# Reading an antibody interface on an Hpt domain through successive substitutions

The surface covered by this binder is built mainly from the sides of helices, with a short loop at the chain's end. Greasy side chains sit in its middle, and polar and charged ones, several of them acidic, surround them. It belongs to an Hpt domain-containing protein from a Gammaproteobacteria bacterium; the sequence shown may be only one domain of it. Hpt domains commonly relay phosphoryl groups in bacterial signalling.

The binder is an antibody Fv, a VH paired with a VL. All structures and binding outcomes here are computed estimates, and only experiments could confirm them. Residues are numbered sequentially along each chain shown.

Target: MAKLSVEAQHKLLHLKQEYIASFPEKVNQLQTCWQKLESKKFAVNEINALGTLLHKIAGSAGSHEIHDIHSAARSAEQICKSAELMGVEMCRFKTDLKSSYERLIELLQAPA

Starting binder: VH: EVKLLESGPGLVAPSESLSITCTISGFSITRNQVSWIRQPPGKGLEWLGVIRTFGSTKFNSLFKSRLSITRDNSKSQVFLEMDSLQTDDTAMYYCAKLAILGYLGYWGQGTSVTVSS VL: EIVMTQSPKFMSTSIGDRVNITCKATQNIDVYLTWYQQKPGQSPQALIFLIIFRYTGVPARFTGSGSGTDFTLTINNVKSEDLADYFCLQSYSYPYTFGSGTKLEIK

Predicted complex (target, then binder):
């Protein structure tokens, strides 16, 4: 990457700190979305809502070069999309989505 | 209002086991993490381990063969068990909410454990 | 295991002074550094997380700085209620490890 001034480097560090500081809100949004998904028995609208949230998290994590979170959010998003496209046996789909969701939550709570 | 309260045996004989209960109100132990920390008299803080949101555990390697952390979600309780206690395990034992950003934001008042014959 | 080395171990200061407490990590811990205050007879309380952010209710005279391996807690205009032990914590990787502690005494 091009050489950055000291001022620009400090601004990038602060942006990273602010982004990480947003993780509690992201976890709360994910957990709230998941609770609604379960209460609605995995209805399509709630799967789509979760997919939209995952897409946003994947994009922002990618922009901040937080690879583990980007990859986990993208993987969970892909599971949401596959249910929409292929028609998935519901028990297997719920298990796979739950595992992927739990992985993302754990990365947001302890990224290292 | 977030509250954590430790309850332990007070006095334990050497070579015996320790069991401490952390009773929690004001947050869900299935949406959050709970960590255990100890502080020997006049000494610093030692991180013991954590039970994570979905029930998995991580332990300080110095203690991992002796430690167990479990929970009862219906009672909102987290349990610390430690085997083969010796006198240098004498300490104040704390449970704390481990915040999403990796810091211990809410602590219990602690319970004193003395290992003595 | 990441070792966190604090200095000084003891500090005696006067009301109104500025105090610096340092914490050094044996490897880069990114931004995952938290400062705690423990007043006599009390449980520890979080002061600053992610190196620079004050926890709710913490006075502005407490500030954090540093990056990577070298971190500083600064207490400006020290007050009598700042008599405490101070600890850093790294939460970059398991096991999480505390610094050795700094005892701040008020003259």

In the starting model, VH Arg52 forms a salt bridge with target Glu106, and VH Phe54 packs beside it on Tyr101, Glu102, Ile105 and Glu106. VH Ile100 and Leu101 cover a greasy patch that includes Ile20, Phe23 and Pro24. On the VL side, Asp30 pairs with target Lys16, while Leu50 packs on Ile20 and Ala21. Each candidate below carries three substitutions and is compared with the parent, the best design so far.

1. VH Asn32Gln (CDR-H1), Leu101Arg and Tyr103Phe (both CDR-H3) in the binder are expected to raise affinity for the target. Asn32 has no steady contact in the parent, whereas Gln32 hydrogen-bonds to target Gln109. Leu101 packs on Ile20, Ala21 and Pro24; Arg101 reaches further, forming a salt bridge with Asp68 and a hydrogen bond to the backbone of Leu107 while packing along Gln109, Ala110 and Pro111. Residue 103 makes no steady contact in either form. The charge match with Asp68 probably helps, though the three substitutions are not separated. All three carry forward into the new parent.

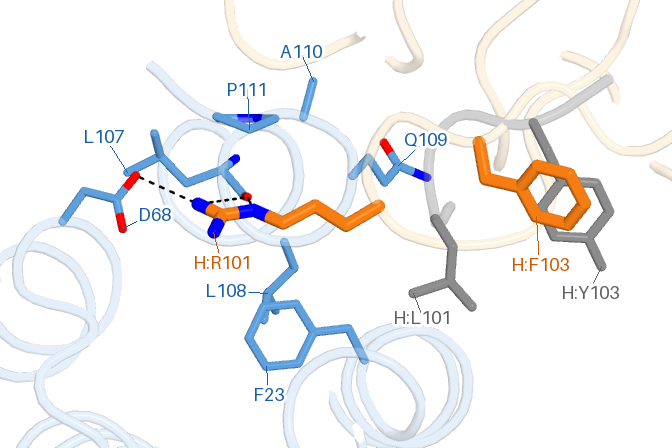
VH Leu101Arg and Tyr103Phe near target Asp68, Leu107 and Gln109, with the old side chains in gray, the new ones in orange and the target in blue. In every panel, a dashed line is a polar contact in that particular model; the discussion ignores those that don't recur across predictions.

2. When VH Arg31Ser (CDR-H1), VH Arg101Phe (CDR-H3) and VL Val31Leu (CDR-L1) are introduced into the parent, predicted binding to the target declines sharply. Ser31 keeps backbone hydrogen bonds to Gln31 and Gln109 but loses the arginine side chain's own bond to Gln31. Phe101 packs only on Ile20 and Phe23, without the salt bridge to Asp68 or the bond to Leu107. VL Leu31 actually gains contacts, touching Leu13 and Lys16 as well as Gln17. The likeliest cost is the lost positive charge at VH 101. The parent is unchanged.

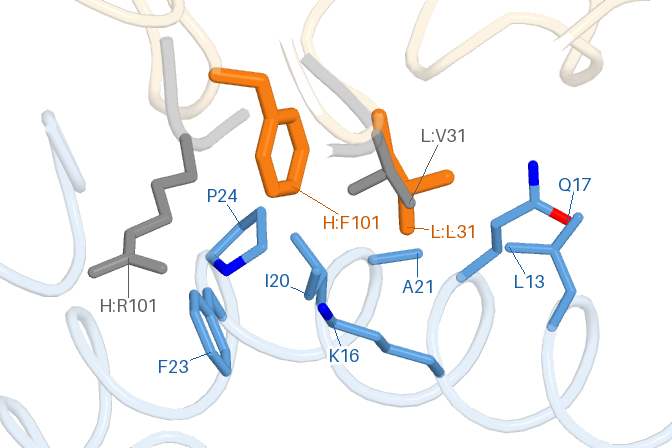
VH Arg101Phe and VL Val31Leu, with target Leu13, Gln17, Ile20 and Phe23 among the residues drawn.

3. Introduced into the binder, VH Phe54His, Ser56His (both CDR-H2) and Arg101Tyr (CDR-H3) give a predicted affinity that is severely compromised. Phe54 packs on four target residues, but His54 keeps only Glu102. Position 56 lies at the edge of Glu106 and hardly meets it in either form. Tyr101 retains packing on Ile20 alone, and Arg101's polar contacts with Asp68 and Leu107 disappear. As with phenylalanine, an uncharged ring at VH 101 cannot replace the salt bridge, which may explain part of the loss. The parent stays.

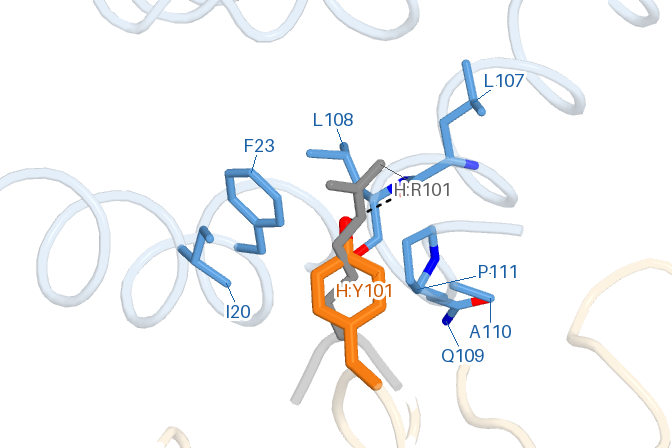
VH Arg101Tyr beside target Ile20, Leu107, Gln109 and Pro111.

4. VH Arg52Ile, Ser56Asp (both CDR-H2) and Ile100Met (CDR-H3) in the binder are expected to lower affinity for the target by a wide margin. In the parent, Arg52 only grazes Glu106; Ile52 packs against that residue but brings no charge. Asp56 places a negative charge close to the same glutamate. Met100 keeps the packing on Pro24 and adds Ala21, so it shows no obvious fault. Repulsion between Asp56 and Glu106 is a plausible contributor, though the trial does not isolate it. None of the three is kept.

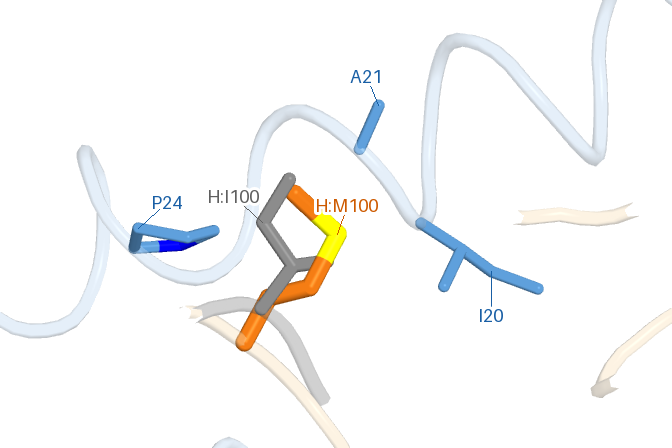
VH Ile100Met over target Ile20, Ala21 and Pro24.

5. When VH Arg31His (CDR-H1), VH Arg52Asn (CDR-H2) and VL Val31Ser (CDR-L1) are introduced into the parent, predicted binding to the target falls steeply. His31 holds the backbone hydrogen bond to Gln109 but gives up the side-chain contacts with Gln31. Asn52 stays at the margin of Glu106, now without a charge. VL Ser31 still packs on Gln17 and adds a hydrogen bond to it. Elsewhere, VH Gln32 and Thr53 lose their hydrogen bonds to Gln109. Removing positive charge opposite an acidic patch may be part of the cause. The parent remains as it was.

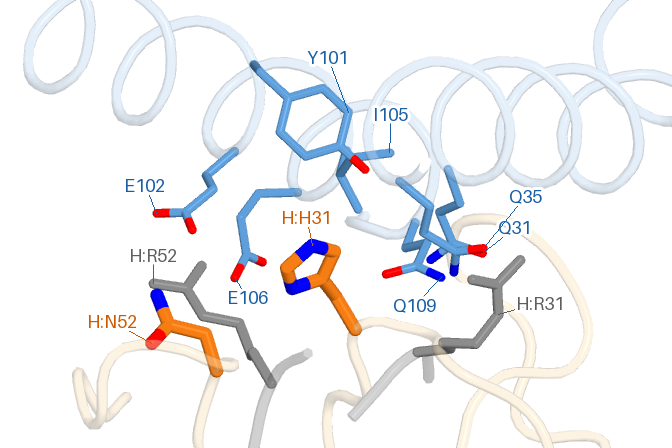
VH Arg31His and Arg52Asn facing target Gln31, Glu102, Glu106 and Gln109.

6. Introduced into the binder, VH Arg31Gln (CDR-H1), VH Phe54Tyr (CDR-H2) and VL Tyr32Ile (CDR-L1) give a predicted affinity that is improved. Gln31 drops the side-chain contacts with target Gln31 yet keeps its backbone bond to Gln109. Tyr54 still packs on Glu102, Ile105 and Glu106, and its backbone now hydrogen-bonds to Glu106. VL Ile32 only skims Ile20, where Tyr32 packed on Ile20 and Pro111. Nearby, VH Arg52 now packs on Glu106, and Phe103 settles on Phe23 and Pro24. Tyrosine's mix of ring and polar group may suit this partly acidic edge, but the credit cannot be divided. All three substitutions join the parent.

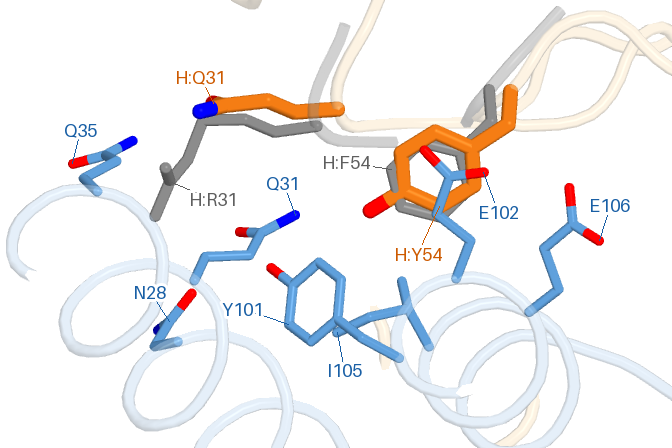
VH Phe54Tyr and Arg31Gln near target Gln31, Glu102, Ile105 and Glu106.

7. VH Gln31Arg, Gln33Arg (both CDR-H1) and Ile100Leu (CDR-H3) in the binder are expected to lower affinity for the target substantially. The new side chains find many partners: Arg31 hydrogen-bonds to Asn28 and Thr32, Arg33 bonds to the backbone of Gln109, and Leu100 packs on Ile20, Ala21, Phe23 and Pro24. At the same time, VH Arg52 and Tyr54 lose their packing on Glu106, and Tyr54 loses its backbone bond there. The added contacts do not explain the drop; the weakened hold on Glu106 may. The parent is retained.

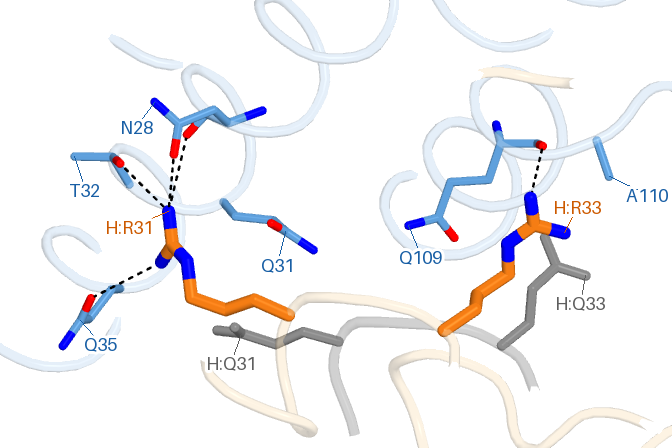
VH Gln31Arg and Gln33Arg around target Asn28, Gln31, Thr32 and Gln109.

8. When VH Gln31Ser (CDR-H1), VH Phe103Tyr (CDR-H3) and VL Tyr96Phe (CDR-L3) are introduced into the parent, predicted binding to the target declines. Ser31 preserves the backbone bond to Gln109, and VL Phe96 preserves the packing on Pro111. The clearest local change is at VH 103: Phe103 packs on Phe23, Pro24, Val27, Leu108 and Gln109, but Tyr103 keeps only Pro24 and Gln109. The extra hydroxyl is probably less welcome in this greasy pocket. The parent does not change.

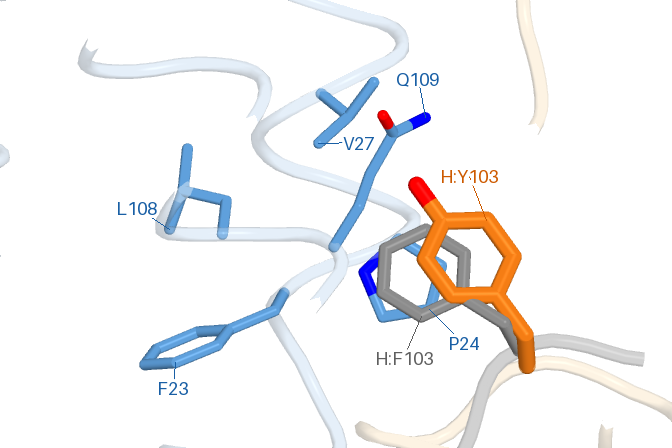
VH Phe103Tyr among target Phe23, Pro24, Val27 and Leu108.

9. Introduced into the binder, VH Gly102Tyr, VH Phe103Val (both CDR-H3) and VL Leu50Pro (CDR-L2) give a predicted affinity that is heavily compromised. The whole binder shifts on the target. Tyr102 gains packing on Ile20 and Pro111, but Val103 has no steady contact left. VL Pro50 touches Leu13 and Gln17, giving up Leu50's backbone bond to Gln17 and its packing on Ile20 and Ala21. Valine is smaller than phenylalanine and has no ring, so it may fill the pocket poorly. The parent is kept.

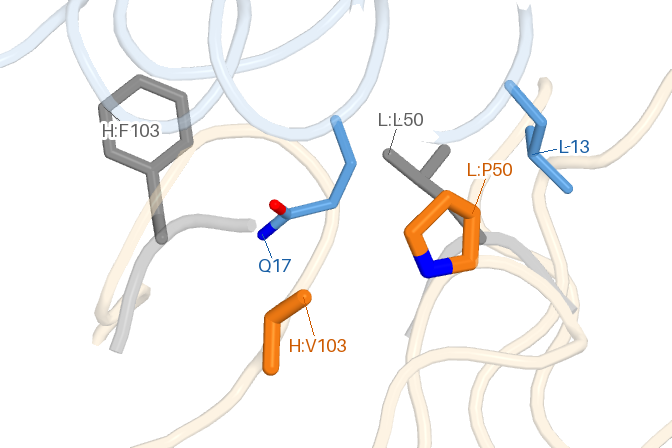
VH Phe103Val and VL Leu50Pro near target Leu13 and Gln17, with the old binder laid onto the new pose.

10. VH Thr53Glu (CDR-H2), VL Ile32Thr (CDR-L1) and VL Tyr96Trp (CDR-L3) in the binder are expected to lower affinity for the target greatly. In the parent, Thr53 hydrogen-bonds to Gln109, Ile32 grazes Ile20 and Tyr96 packs on Pro111. The model of this candidate is too uncertain for its new contacts to be read. One plausible cost is Glu53, which adds negative charge to a loop that already faces Glu102 and Glu106. The parent carries on unaltered.

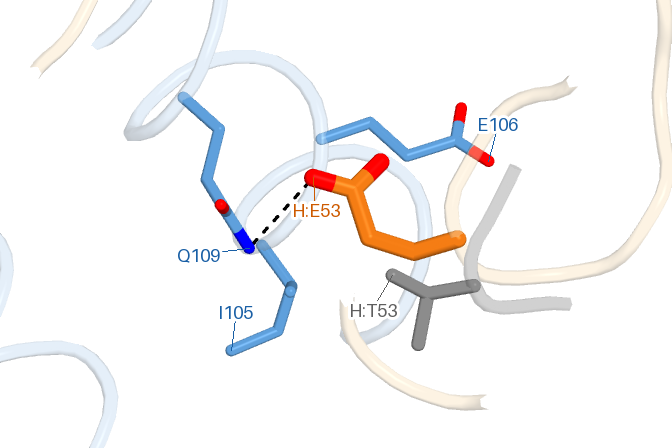
VH Thr53Glu near target Ile105, Glu106 and Gln109.

11. When VH Gln33Val (CDR-H1), VH Ile100Thr (CDR-H3) and VL Leu50Ala (CDR-L2) are introduced into the parent, predicted binding to the target drops markedly. Val33 packs on Gln109, which Gln33 only brushed, while residue 100 is peripheral before and after. VL Ala50 keeps Gln17 but loses the backbone bond to it and the packing on Ile20 and Ala21. The binder shifts, and VH Arg101 regains its salt bridge with Asp68 without rescuing the candidate. Alanine is probably too small to cover the greasy surface that Leu50 fills. The parent stands.

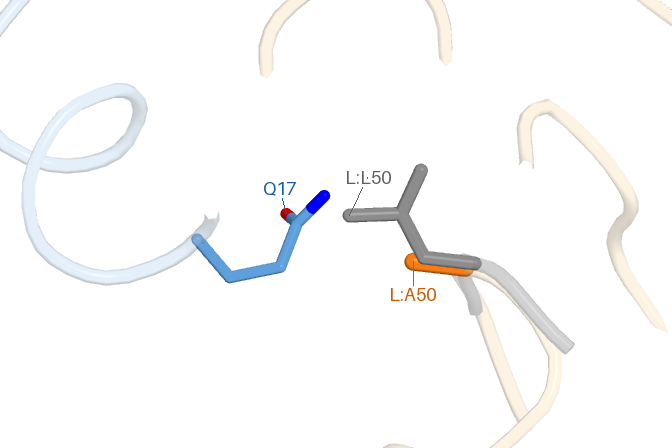
VL Leu50Ala beside target Gln17, with the old binder laid onto the new pose.

12. Introduced into the binder, VH Tyr54Leu, Lys58His (both CDR-H2) and Phe103Leu (CDR-H3) give a predicted affinity that is badly compromised. Tyr54 and Phe103 are both well packed in the parent, the first around Glu106 and the second in the pocket formed by Phe23, Pro24, Val27 and Leu108. Lys58 merely skirts Ala112. No dependable placement emerges for the replacements, so their contacts stay unknown. Leucine is greasy but not aromatic, and the loss of two rings may matter. The parent is unaffected.

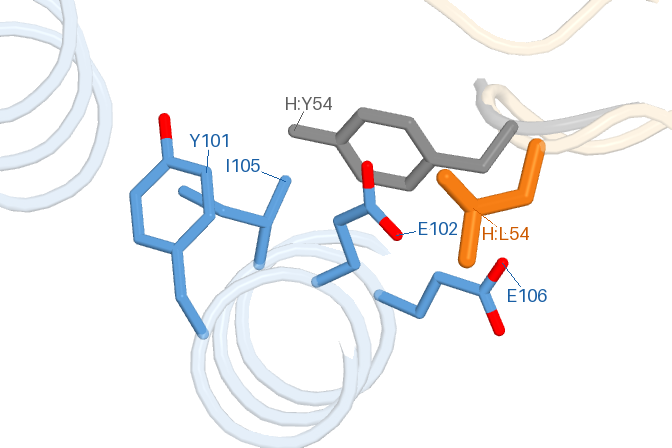
VH Tyr54Leu near target Tyr101, Glu102, Ile105 and Glu106.

13. VH Gly102Pro (CDR-H3), VL Ile52Glu (CDR-L2) and VL Tyr92Phe (CDR-L3) in the binder are expected to lower affinity for the target strongly. Of the three parent residues, only Ile52 makes a firm contact, packing on Gln17; Gly102 and Tyr92 lie at the fringe of Pro24 and Pro111. Again the modelled position is not reliable enough to describe new contacts. Exchanging a greasy side chain for a charged one at VL 52 is a reasonable suspect. The parent persists.

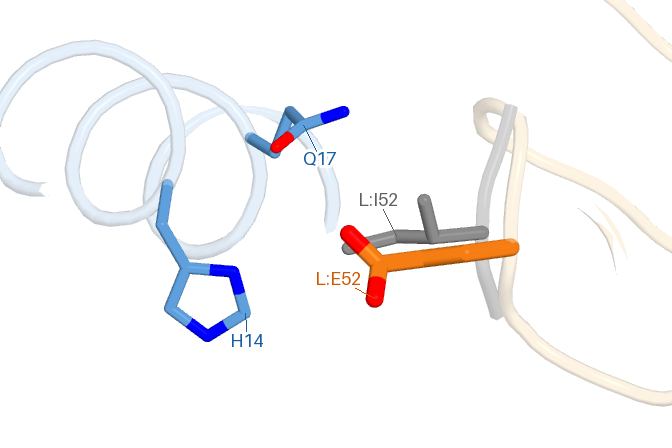
VL Ile52Glu near target His14 and Gln17, with the variant laid onto the earlier design's pose.

14. When VH Arg101Met, VH Gly102Ser (both CDR-H3) and VL Phe53Ile (CDR-L2) are introduced into the parent, predicted binding to the target deteriorates severely. Met101 packs broadly, on Ile20, Phe23, Gln109, Ala110 and Pro111, but cannot keep Arg101's hydrogen bond to the backbone of Leu107. Ser102 changes little. VL Phe53 packs on His14, Gln17, Glu18 and Ala21, whereas Ile53 only grazes two of them. More greasy contact at VH 101 evidently does not compensate here, perhaps because the polar group is missing. The parent holds its place.

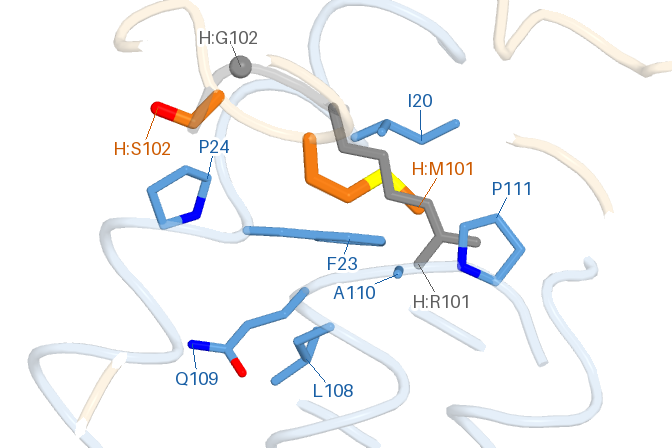
VH Arg101Met and Gly102Ser near target Ile20, Phe23, Gln109 and Pro111.

15. Introduced into the binder, VL Ser91Ala, Tyr94Trp and Tyr96Gln (all CDR-L3) give a predicted affinity that is compromised. Residue 91 hardly meets Pro111 in either form. Trp94 does well locally, packing on Ala110 and Pro111 and hydrogen-bonding to the backbones of Pro111 and Ala112. Gln96, however, loses Tyr96's packing on Pro111, and across the interface VH Phe103 comes away from Phe23 and Pro24. Trading an aromatic ring for a polar chain against proline may account for some of the decline. The parent is not replaced.

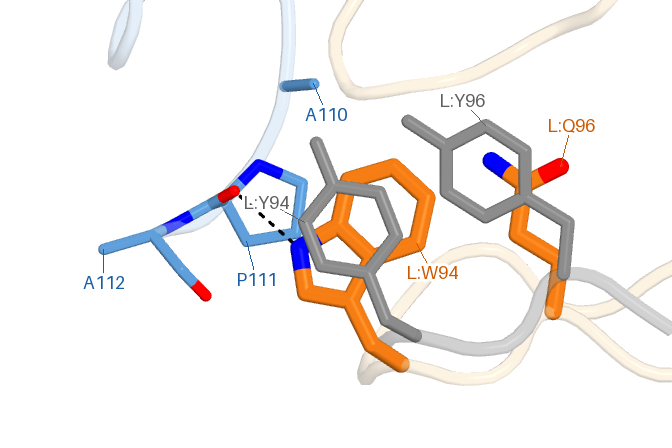
VL Tyr94Trp and Tyr96Gln over target Ala110, Pro111 and Ala112.

16. VH Gln31Arg (CDR-H1), Arg52Gly (CDR-H2) and Phe103Tyr (CDR-H3) in the binder are expected to lower affinity for the target considerably. Arg31 regains a hydrogen bond to target Gln31 and keeps the backbone bond to Gln109. Gly52 has no steady contact, where Arg52 packs on Glu106 and forms a salt bridge with it. Tyr103 also loses every steady contact made by Phe103. Glycine has no side chain with which to answer the glutamate's charge, a likely part of the cost. The parent is left in place.

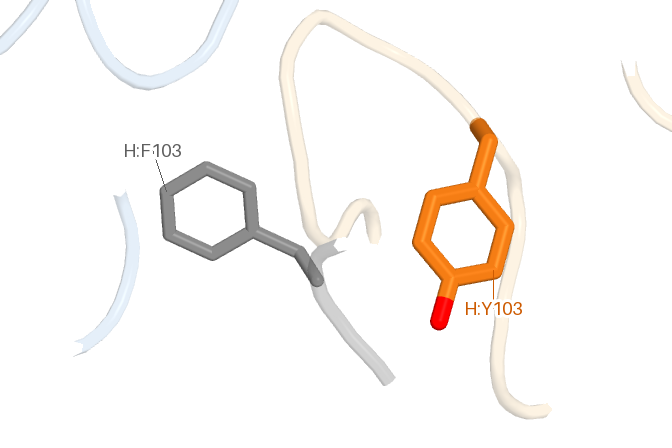
VH Phe103Tyr, with the old binder laid onto the new pose and no target residue close enough to be drawn.

17. When VH Thr53Ser, Tyr54Phe (both CDR-H2) and Ile100Leu (CDR-H3) are introduced into the parent, predicted binding to the target declines. Ser53 retains the hydrogen bond to Gln109. Phe54 packs on Glu102, Ile105 and Glu106 and adds Tyr101, but the backbone bond to Glu106 is gone. Leu100 gains packing on Pro24. The contacts explain this result only weakly; the lost bond beside Glu106 is one possibility. The parent is unchanged.

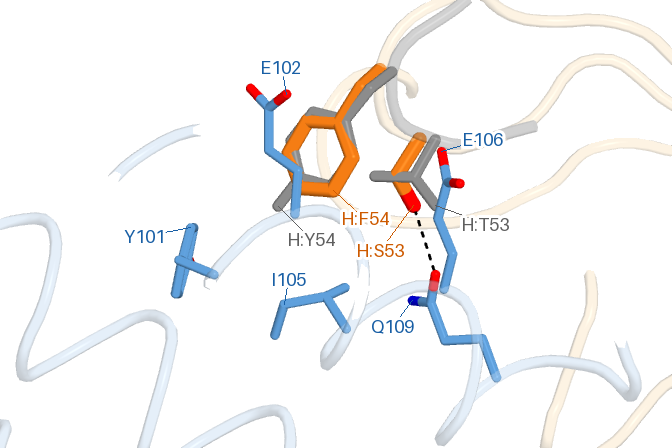
VH Tyr54Phe and Thr53Ser near target Tyr101, Glu102, Glu106 and Gln109.

The best design overall is therefore the parent formed in the sixth trial. It differs from the starting binder by VH Arg31Gln, Asn32Gln, Phe54Tyr, Leu101Arg and Tyr103Phe, and by VL Tyr32Ile. It is predicted to bind better than the start, and its modelled interface earns moderate confidence.

Final binder: VH: EVKLLESGPGLVAPSESLSITCTISGFSITQQQVSWIRQPPGKGLEWLGVIRTYGSTKFNSLFKSRLSITRDNSKSQVFLEMDSLQTDDTAMYYCAKLAIRGFLGYWGQGTSVTVSS VL: EIVMTQSPKFMSTSIGDRVNITCKATQNIDVILTWYQQKPGQSPQALIFLIIFRYTGVPARFTGSGSGTDFTLTINNVKSEDLADYFCLQSYSYPYTFGSGTKLEIK

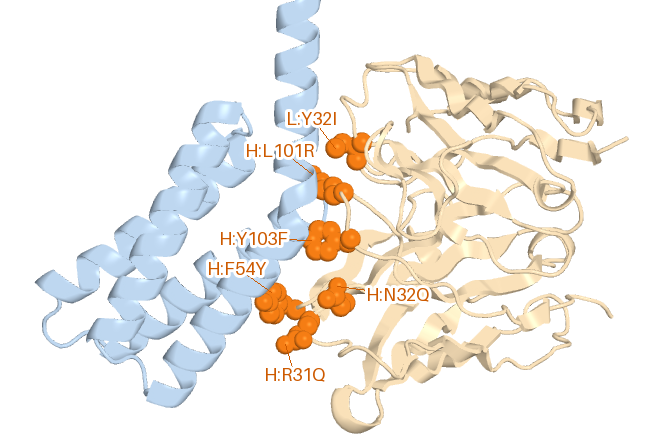
The whole final complex, with the target in pale blue, the binder in pale orange and the side chains that differ from the start as orange spheres.

What does this target want from a binder? The predictions favor positive charge on VH at two places. Arg52 answers Glu106, and every candidate replacing it with isoleucine, asparagine or glycine fares far worse. Arg101 suits the region near Asp68 and the backbone of Leu107; phenylalanine, tyrosine and methionine there all accompany large losses. Negative charge near Glu106, as at VH 53 or 56, is best avoided.

Aromatic side chains are favored at VH 54, with tyrosine the best seen, and at VH 103, where phenylalanine fits the pocket of Phe23, Pro24, Val27 and Leu108 and where tyrosine, valine and leucine all appear in weaker candidates. On VL, the predictions favor a full-sized greasy residue at position 50 over Ile20 and Ala21, a greasy one at 52, and aromatic ones at 53 and 96. VH 31 seems to rely largely on its backbone bond to Gln109; glutamine is the best choice seen there, for reasons the contacts leave unclear.

These lessons keep their doubt, because every candidate combines three substitutions and no single effect is isolated. They also carry a general warning: several candidates gain contacts yet are predicted to bind less well, so a new contact is worth little if it loosens the hold on Glu106 or empties the greasy pocket.